Q: What are the target and the starting design?

A: The target is a bacterial metal-dependent transcriptional regulator: MSLRYSGENYLKAILLLHQRQGKVREADIAASLKISRPSVSNMVKKLVKKDYVAVLDNDVCLTERGFEAANRLYGRFSVIQIFLIRFLGIPAETARLDAGAMEHVVSDRTFEALQKFVKRNGGVTADDLISYQALDKR

The starting binder is a nanobody: QVQLVETGGGLVQAGGSLRLSCATSGFLIRYAPVGWYRQAPGKERELVASIIGVDLEAYADSVKGRFTISRDNAKNTISLEMNSLKPDDTAVYYCNIVYPYGKEPENWGQGTQVTVSS

Predicted complex (target, then binder):
Amino acid sequence: MSLRYSGENYLKAILLLHQRQGKVREADIAASLKISRPSVSNMVKKLVKKDYVAVLDNDVCLTERGFEAANRLYGRFSVIQIFLIRFLGIPAETARLDAGAMEHVVSDRTFEALQKFVKRNGGVTADDLISYQALDKR
Amino acid sequence: QVQLVETGGGLVQAGGSLRLSCATSGFLIRYAPVGWYRQAPGKERELVASIIGVDLEAYADSVKGRFTISRDNAKNTISLEMNSLKPDDTAVYYCNIVYPYGKEPENWGQGTQVTVSS
Repeated sequence: MSLRYSGENYLKAILLLHQRQGKVREADIAASLKISRPSVSNMVKKLVKKDYVAVLDNDVCLTERGFEAANRLYGRFSVIQIFLIRFLGIPAETARLDAGAMEHVVSDRTFEALQKFVKRNGGVTADDLISYQALDKR
Repeated sequence: QVQLVETGGGLVQAGGSLRLSCATSGFLIRYAPVGWYRQAPGKERELVASIIGVDLEAYADSVKGRFTISRDNAKNTISLEMNSLKPDDTAVYYCNIVYPYGKEPENWGQGTQVTVSS
């Protein structure tokens, strides 16, 4: 495992901030994650050293490696959340929290099996798509 | 920065077909959850098609069976094939990344107009 939960959460935050506003400063990351600026500075340095992040003109950018990692996490979250709600009957709030934690630790083999299971058992429906997006807006 | 340029819209008769394309730049769309939204006059923007996970496609009921989303990682493009078009499909169509956490994206392309006449 090349990153901890906190490192992976930084990548997701940086991705979302870039989509929303373009340039991303360390202060924006600190506000988004509700943590101190010194903590952000330390983690950004670690992410740069590991080639997940680059800093250009004070813009904190994802590298190709960082972008791929952040998007894999979002894909994992979506499939796991659908599985927990539709097939295990887990309440939506619990499923959101559990999927958010599970996205960091589920192996590629297990995730691919989960995705195949969902596809084999009816796939994603229009209700799934709309309902799960609405829950994330809270 | 990710940039999004939608093309392929136009005027078409009901029952006709169109293929929309979205050029993305700055980043690879591989593994990205992507989708097509549309906004009709006086209505809120709605998600009509997406790819989540690796290859799970999802469609709004109003377009299922008629629309097909795809992506081409080599060209860094996202497409929407629209068949059996209805006047109710008239809207500006937009592509974007589909985030399962929090708000919709705030950074949008200009979109492409689709007009379906009866």

Structures and the effects of each substitution are all inferred from a model's predictions, not measured. Numbering runs sequentially along each chain rather than following an antibody scheme.

Q: How does the nanobody sit?

A: Its CDR1 lies along the target helix bearing Phe67, Asn71 and Tyr74. CDR2 reaches target Ser78, Val79 and the stretch from Gln115 to Val124, with binder Asp55 forming a salt bridge to Lys119. CDR3 meets target Lys12, Leu15, Gln19, Arg20, Tyr74 and Phe77.

Q: What does Leu56Gly do in CDR2?

A: It brings a large predicted loss. Leucine nestles against target Val79, Gln115, Val118 and Lys119, whereas with glycine the model finds no reliable pose. The side chain probably serves as a hydrophobic anchor.

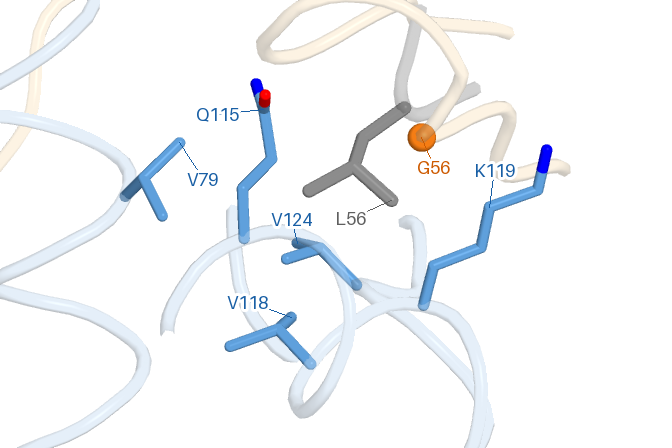
Leu56Gly beside target Val79, Gln115, Val118 and Lys119, with the old side chain gray, the new orange and target residues blue. These views use one predicted model apiece and draw its polar contacts as dashes; only those that persist from model to model count as bonds in the text.

Q: And Gly102Lys in CDR3?

A: The prediction hardly moves. Glycine only grazes target Lys137, and lysine finds no lasting partner. The starting design remains the current lead.

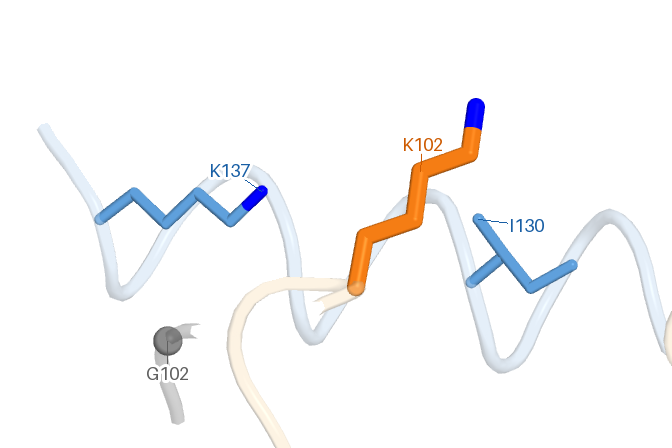
Gly102Lys near target Ile130 and Lys137, with the old binder superimposed on the new pose.

Q: What about Arg30His in CDR1?

A: This variant is less likely to bind, by the model. Neither residue touches the target consistently, so the contacts leave the loss unexplained.

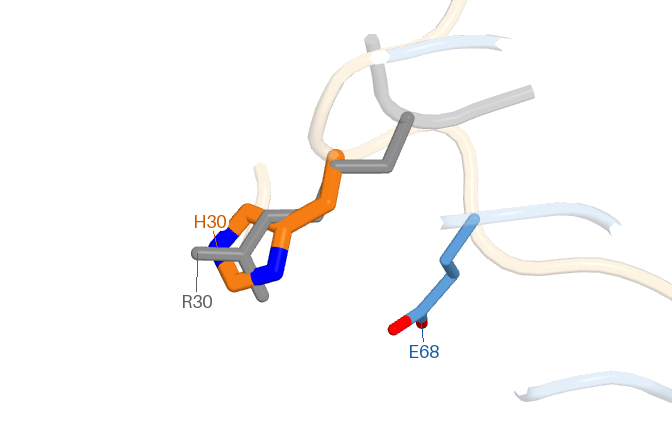
Arg30His near target Glu68.

Q: How does Tyr59Phe/Tyr101His fare?

A: It is predicted to be about level with the current lead. In CDR2, Phe59 makes a backbone hydrogen bond with target Ala126, which tyrosine only brushed. In CDR3, His101 gives up tyrosine's hydrogen bond to target Lys12 but keeps Tyr74, adds Phe77 and bonds to Asp136. This may be an even trade, and it is not carried forward.

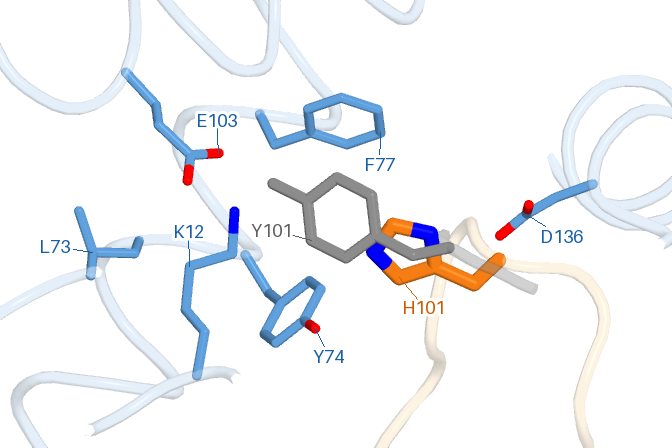
Tyr101His among target Lys12, Tyr74, Phe77 and Asp136.

Q: What happens with Pro105Gln in CDR3?

A: It gives a predicted gain and becomes the current lead. Proline scarcely reaches target Gln19, and glutamine has no stable contact here. Over in CDR1, however, the backbones of Leu28 and Arg30 now hydrogen-bond to target Asn71. Removing proline's constraint may let the nanobody settle differently.

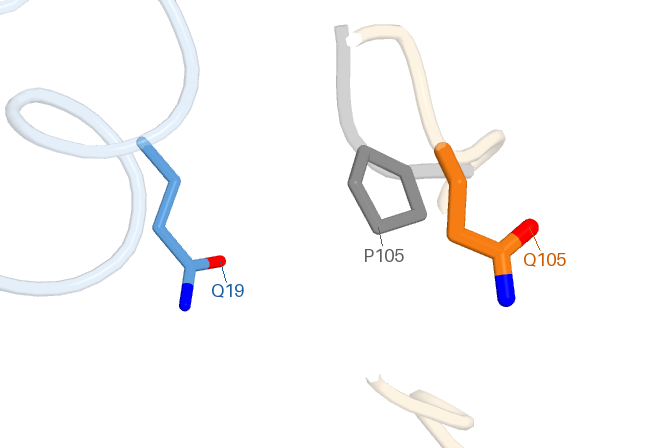
Pro105Gln near target Gln19.

Q: And Tyr99Met, also in CDR3?

A: The model makes it less likely to bind. Tyrosine lies against target Leu15, Leu16, Gln19 and Tyr74, with hydrogen bonds to Gln19 and, through its backbone, Gln133. Methionine retains only the packing on Leu16 and Gln19, and CDR1's backbone bonds to Asn71 disappear. The flexible chain may fit this patch less snugly.

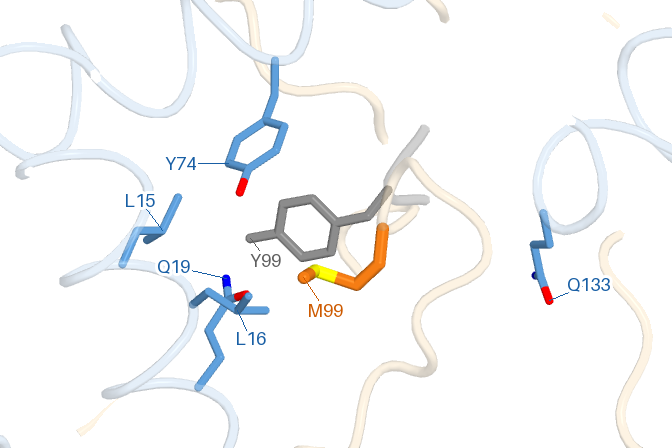
Tyr99Met among target Leu15, Leu16, Gln19, Tyr74 and Gln133.

Q: What comes of Ala32Thr/Tyr59Ser?

A: A large loss is predicted. In CDR1, Thr32 adds a hydrogen bond to target Asn71, on which alanine simply rested, but Leu28 and Arg30 lose theirs. Ser59 preserves the backbone bond to target Ala126. Crowding near Asn71 is plausible, though neither substitution is isolated.

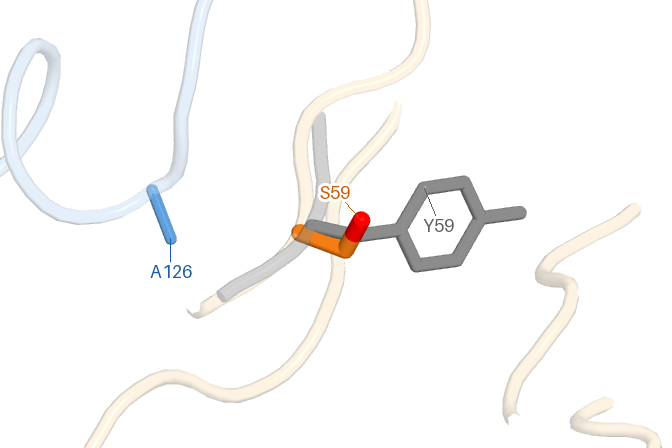
Tyr59Ser beside target Ala126.

Q: And Phe27Leu/Ala32His, both in CDR1?

A: This variant is far less likely to bind, by the model, and has no dependable pose. In the current lead, Phe27 sits against target Leu15 and Phe67, and Ala32 against Asn71. Lost aromatic packing, added bulk at position 32, or both could be responsible.

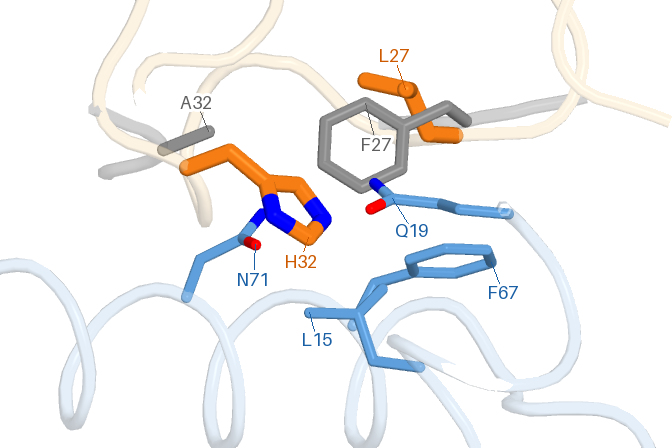
Phe27Leu/Ala32His near target Leu15, Phe67 and Asn71, with the variant superimposed on the earlier pose.

Q: How about Tyr59Leu/Tyr99Leu?

A: The pair yields a predicted loss. Leu59 keeps the backbone bond to target Ala126. Leu99 covers the same target residues as tyrosine but cannot hydrogen-bond to Gln19, and CDR1's backbone bonds to Asn71 vanish again. The blame cannot be assigned to either substitution.

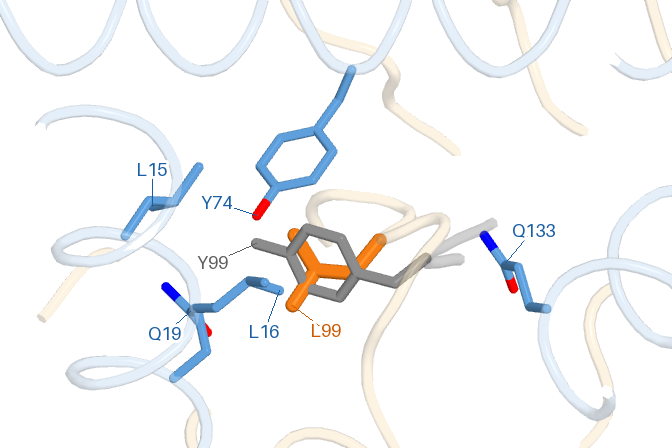
Tyr99Leu among target Leu15, Leu16, Gln19, Tyr74 and Gln133.

Q: What does Tyr101Asp do?

A: Binding becomes less likely, by the model. Tyrosine packs against target Lys12, Tyr74 and Phe77 and hydrogen-bonds to Lys12 and Glu103, while aspartate merely skims Arg20 and Asp136. Since histidine was tolerated in a pair, this partly aromatic site seems to prefer a ring to a short, charged group.

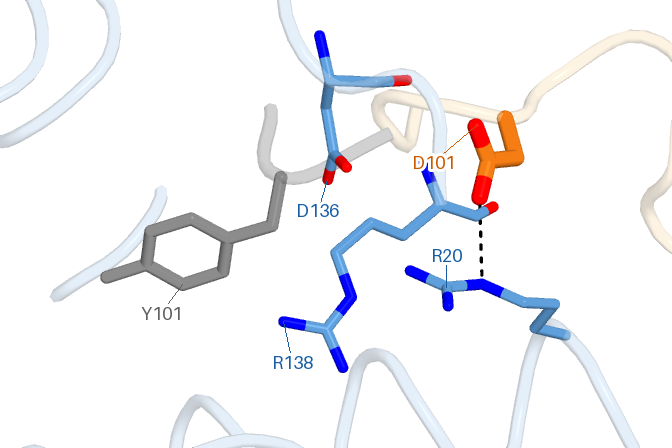
Tyr101Asp near target Arg20, Asp136 and Arg138, with the old binder superimposed on the new pose.

Q: And Pro33Asn/Ser50Ile?

A: The predicted gain is large, making this the current lead. In CDR1, Asn33 exchanges proline's packing on target Tyr74 for a hydrogen bond to Ser78. In CDR2, Ile50 presses against target Leu129, which serine hardly reached. Polar meets polar and hydrophobic meets hydrophobic, so either could help, even though CDR2 loses hydrogen bonds to Gln115.

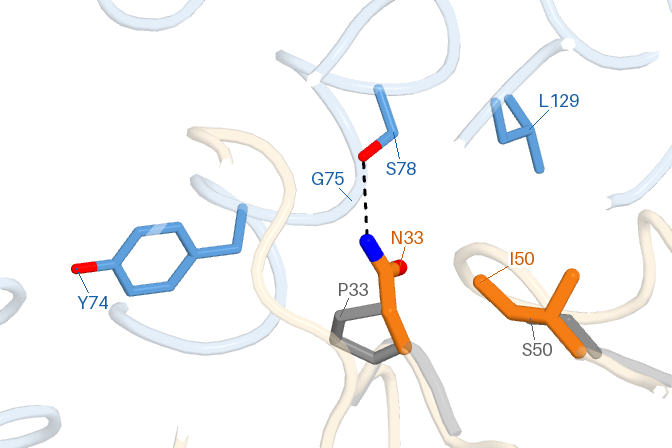
Pro33Asn/Ser50Ile near target Tyr74, Ser78 and Leu129.

Q: What about Ala58Leu in CDR2?

A: By the model, it is much less likely to bind. Alanine touches target Thr125, while leucine also reaches Val124, Ala126 and Leu129. But the pose shifts, and the binder loses contacts with target His18 and Leu15. The larger side chain may be levering the nanobody out of position.

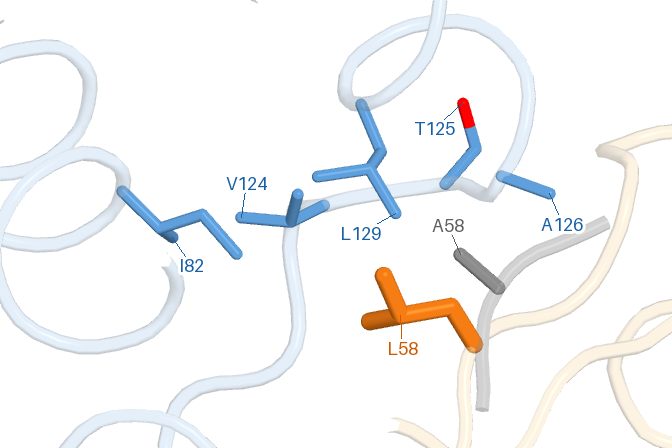
Ala58Leu among target Val124, Thr125, Ala126 and Leu129.

Q: How does Tyr99Ile/Lys103Gly turn out?

A: It is more likely to bind, by the model, and takes over as the current lead. In the preceding lead, Tyr99 packs only against target Leu16 and Gln19. Ile99 also reaches Leu15 and Tyr74, though it drops the backbone bond to Gln133. In the same loop, Gly103 lightly touches target Arg20 and Asp136, where lysine had no regular partner. Isoleucine's shape or glycine's flexibility might help, but leucine made similar packing in a losing variant, so those contacts alone are no explanation.

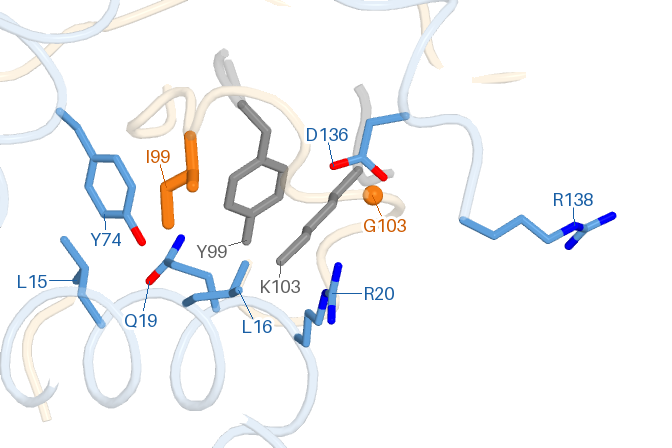
Tyr99Ile/Lys103Gly near target Leu15, Leu16, Gln19, Arg20, Tyr74 and Asp136.

Q: And Val54Leu/Ala58Leu, both in CDR2?

A: The result is a predicted loss. Leu54 keeps the backbone bond to target Gln115 but moves its packing from Gln115 to Glu112. Leu58 adds target Ala126 to alanine's Val124, Thr125 and Leu129. Meanwhile binder Leu56 slips off Val79 and Val124, suggesting a disturbed anchor.

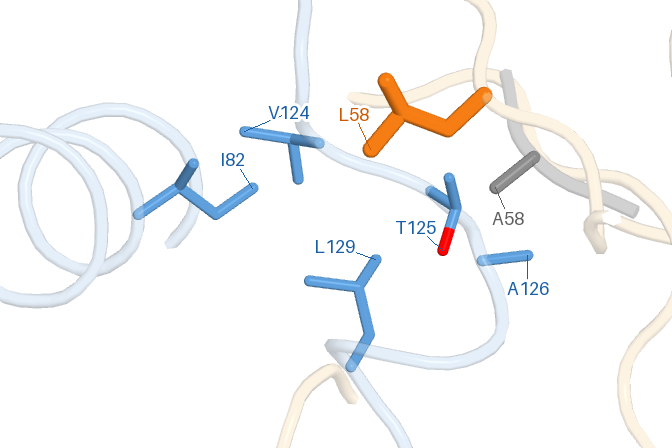
Ala58Leu, in the paired variant, beside target Val124, Thr125, Ala126 and Leu129.

Q: What does Ala58Leu do alone on the current lead?

A: It too is less likely to bind, by the model. Leucine again adds target Ala126, but binder Val54 and Asp55 lose their packing on Gln115 and Lys119. This substitution suffices for a loss, probably because there is little room here.

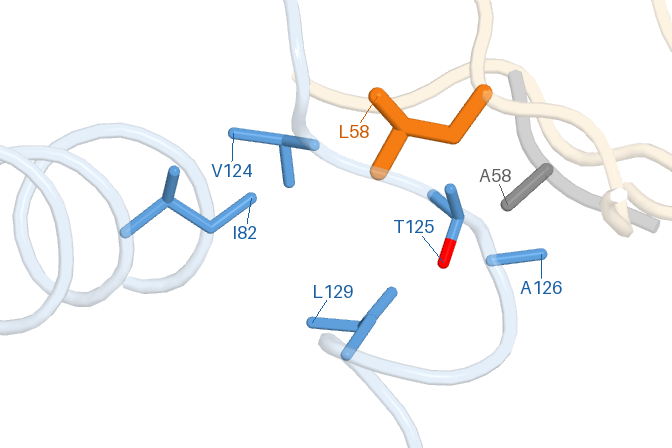
Ala58Leu alone beside target Val124, Thr125, Ala126 and Leu129.

Q: And Val54Leu/Glu106Ala?

A: The predicted chance of binding is essentially unchanged, so the current lead stays. Leu54 holds target Gln115 as valine does. In CDR3, Ala106 sheds glutamate's packing on target Arg20 and Gln21 but retains the backbone bond to Gln19. Both positions may depend mainly on their backbones.

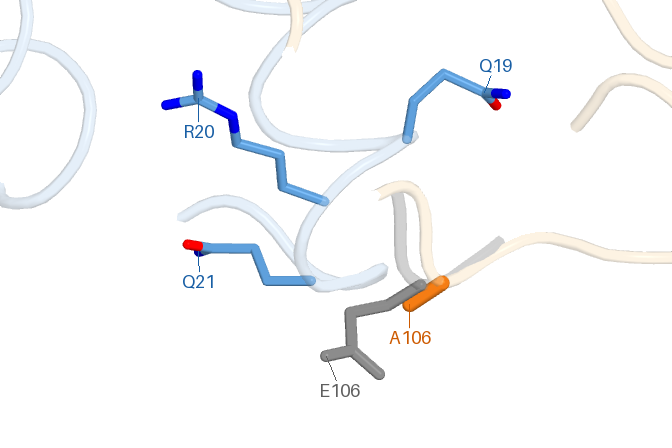
Glu106Ala beside target Gln19, Arg20 and Gln21.

Q: Which design is best overall?

A: The one carrying Pro33Asn/Ser50Ile/Tyr99Ile/Lys103Gly/Pro105Gln, which has a confidently modelled interface and a large predicted gain over the start: QVQLVETGGGLVQAGGSLRLSCATSGFLIRYANVGWYRQAPGKERELVAIIIGVDLEAYADSVKGRFTISRDNAKNTISLEMNSLKPDDTAVYYCNIVIPYGGEQENWGQGTQVTVSS

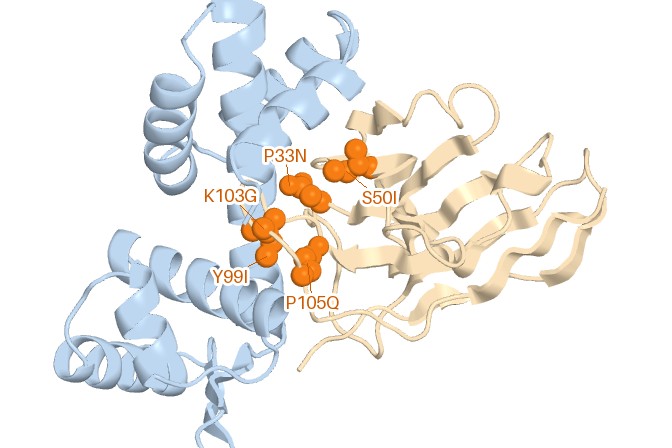
The final complex, with the target pale blue, the binder pale orange and side chains that differ from the start as orange spheres.

Q: What does this target want from a binder?

A: The predictions favor a hydrophobic anchor like Leu56 against target Val79 and Val118, with neighboring Asp55 paired to Lys119. They favor a ring at binder position 101 near target Phe77, and keeping Phe27 against target Phe67.

Supported only in pairs are Asn33 facing target Ser78 with Ile50 on Leu129, and Ile99 on the Leu15, Leu16 and Tyr74 patch with glycine at 103. Glutamine is preferred to proline at 105, and in the final model it hydrogen-bonds to target Gln19. Arg30 is worth keeping, and ends in a salt bridge with target Glu68.

Binder position 58 appears to need a small residue, as may 32, though that evidence comes from pairs. The predictions disfavor glycine at 56, leucine at 58, methionine at 99, aspartate at 101 and histidine at 30. Extra local contact is no guarantee of a predicted gain when the rest of the interface shifts.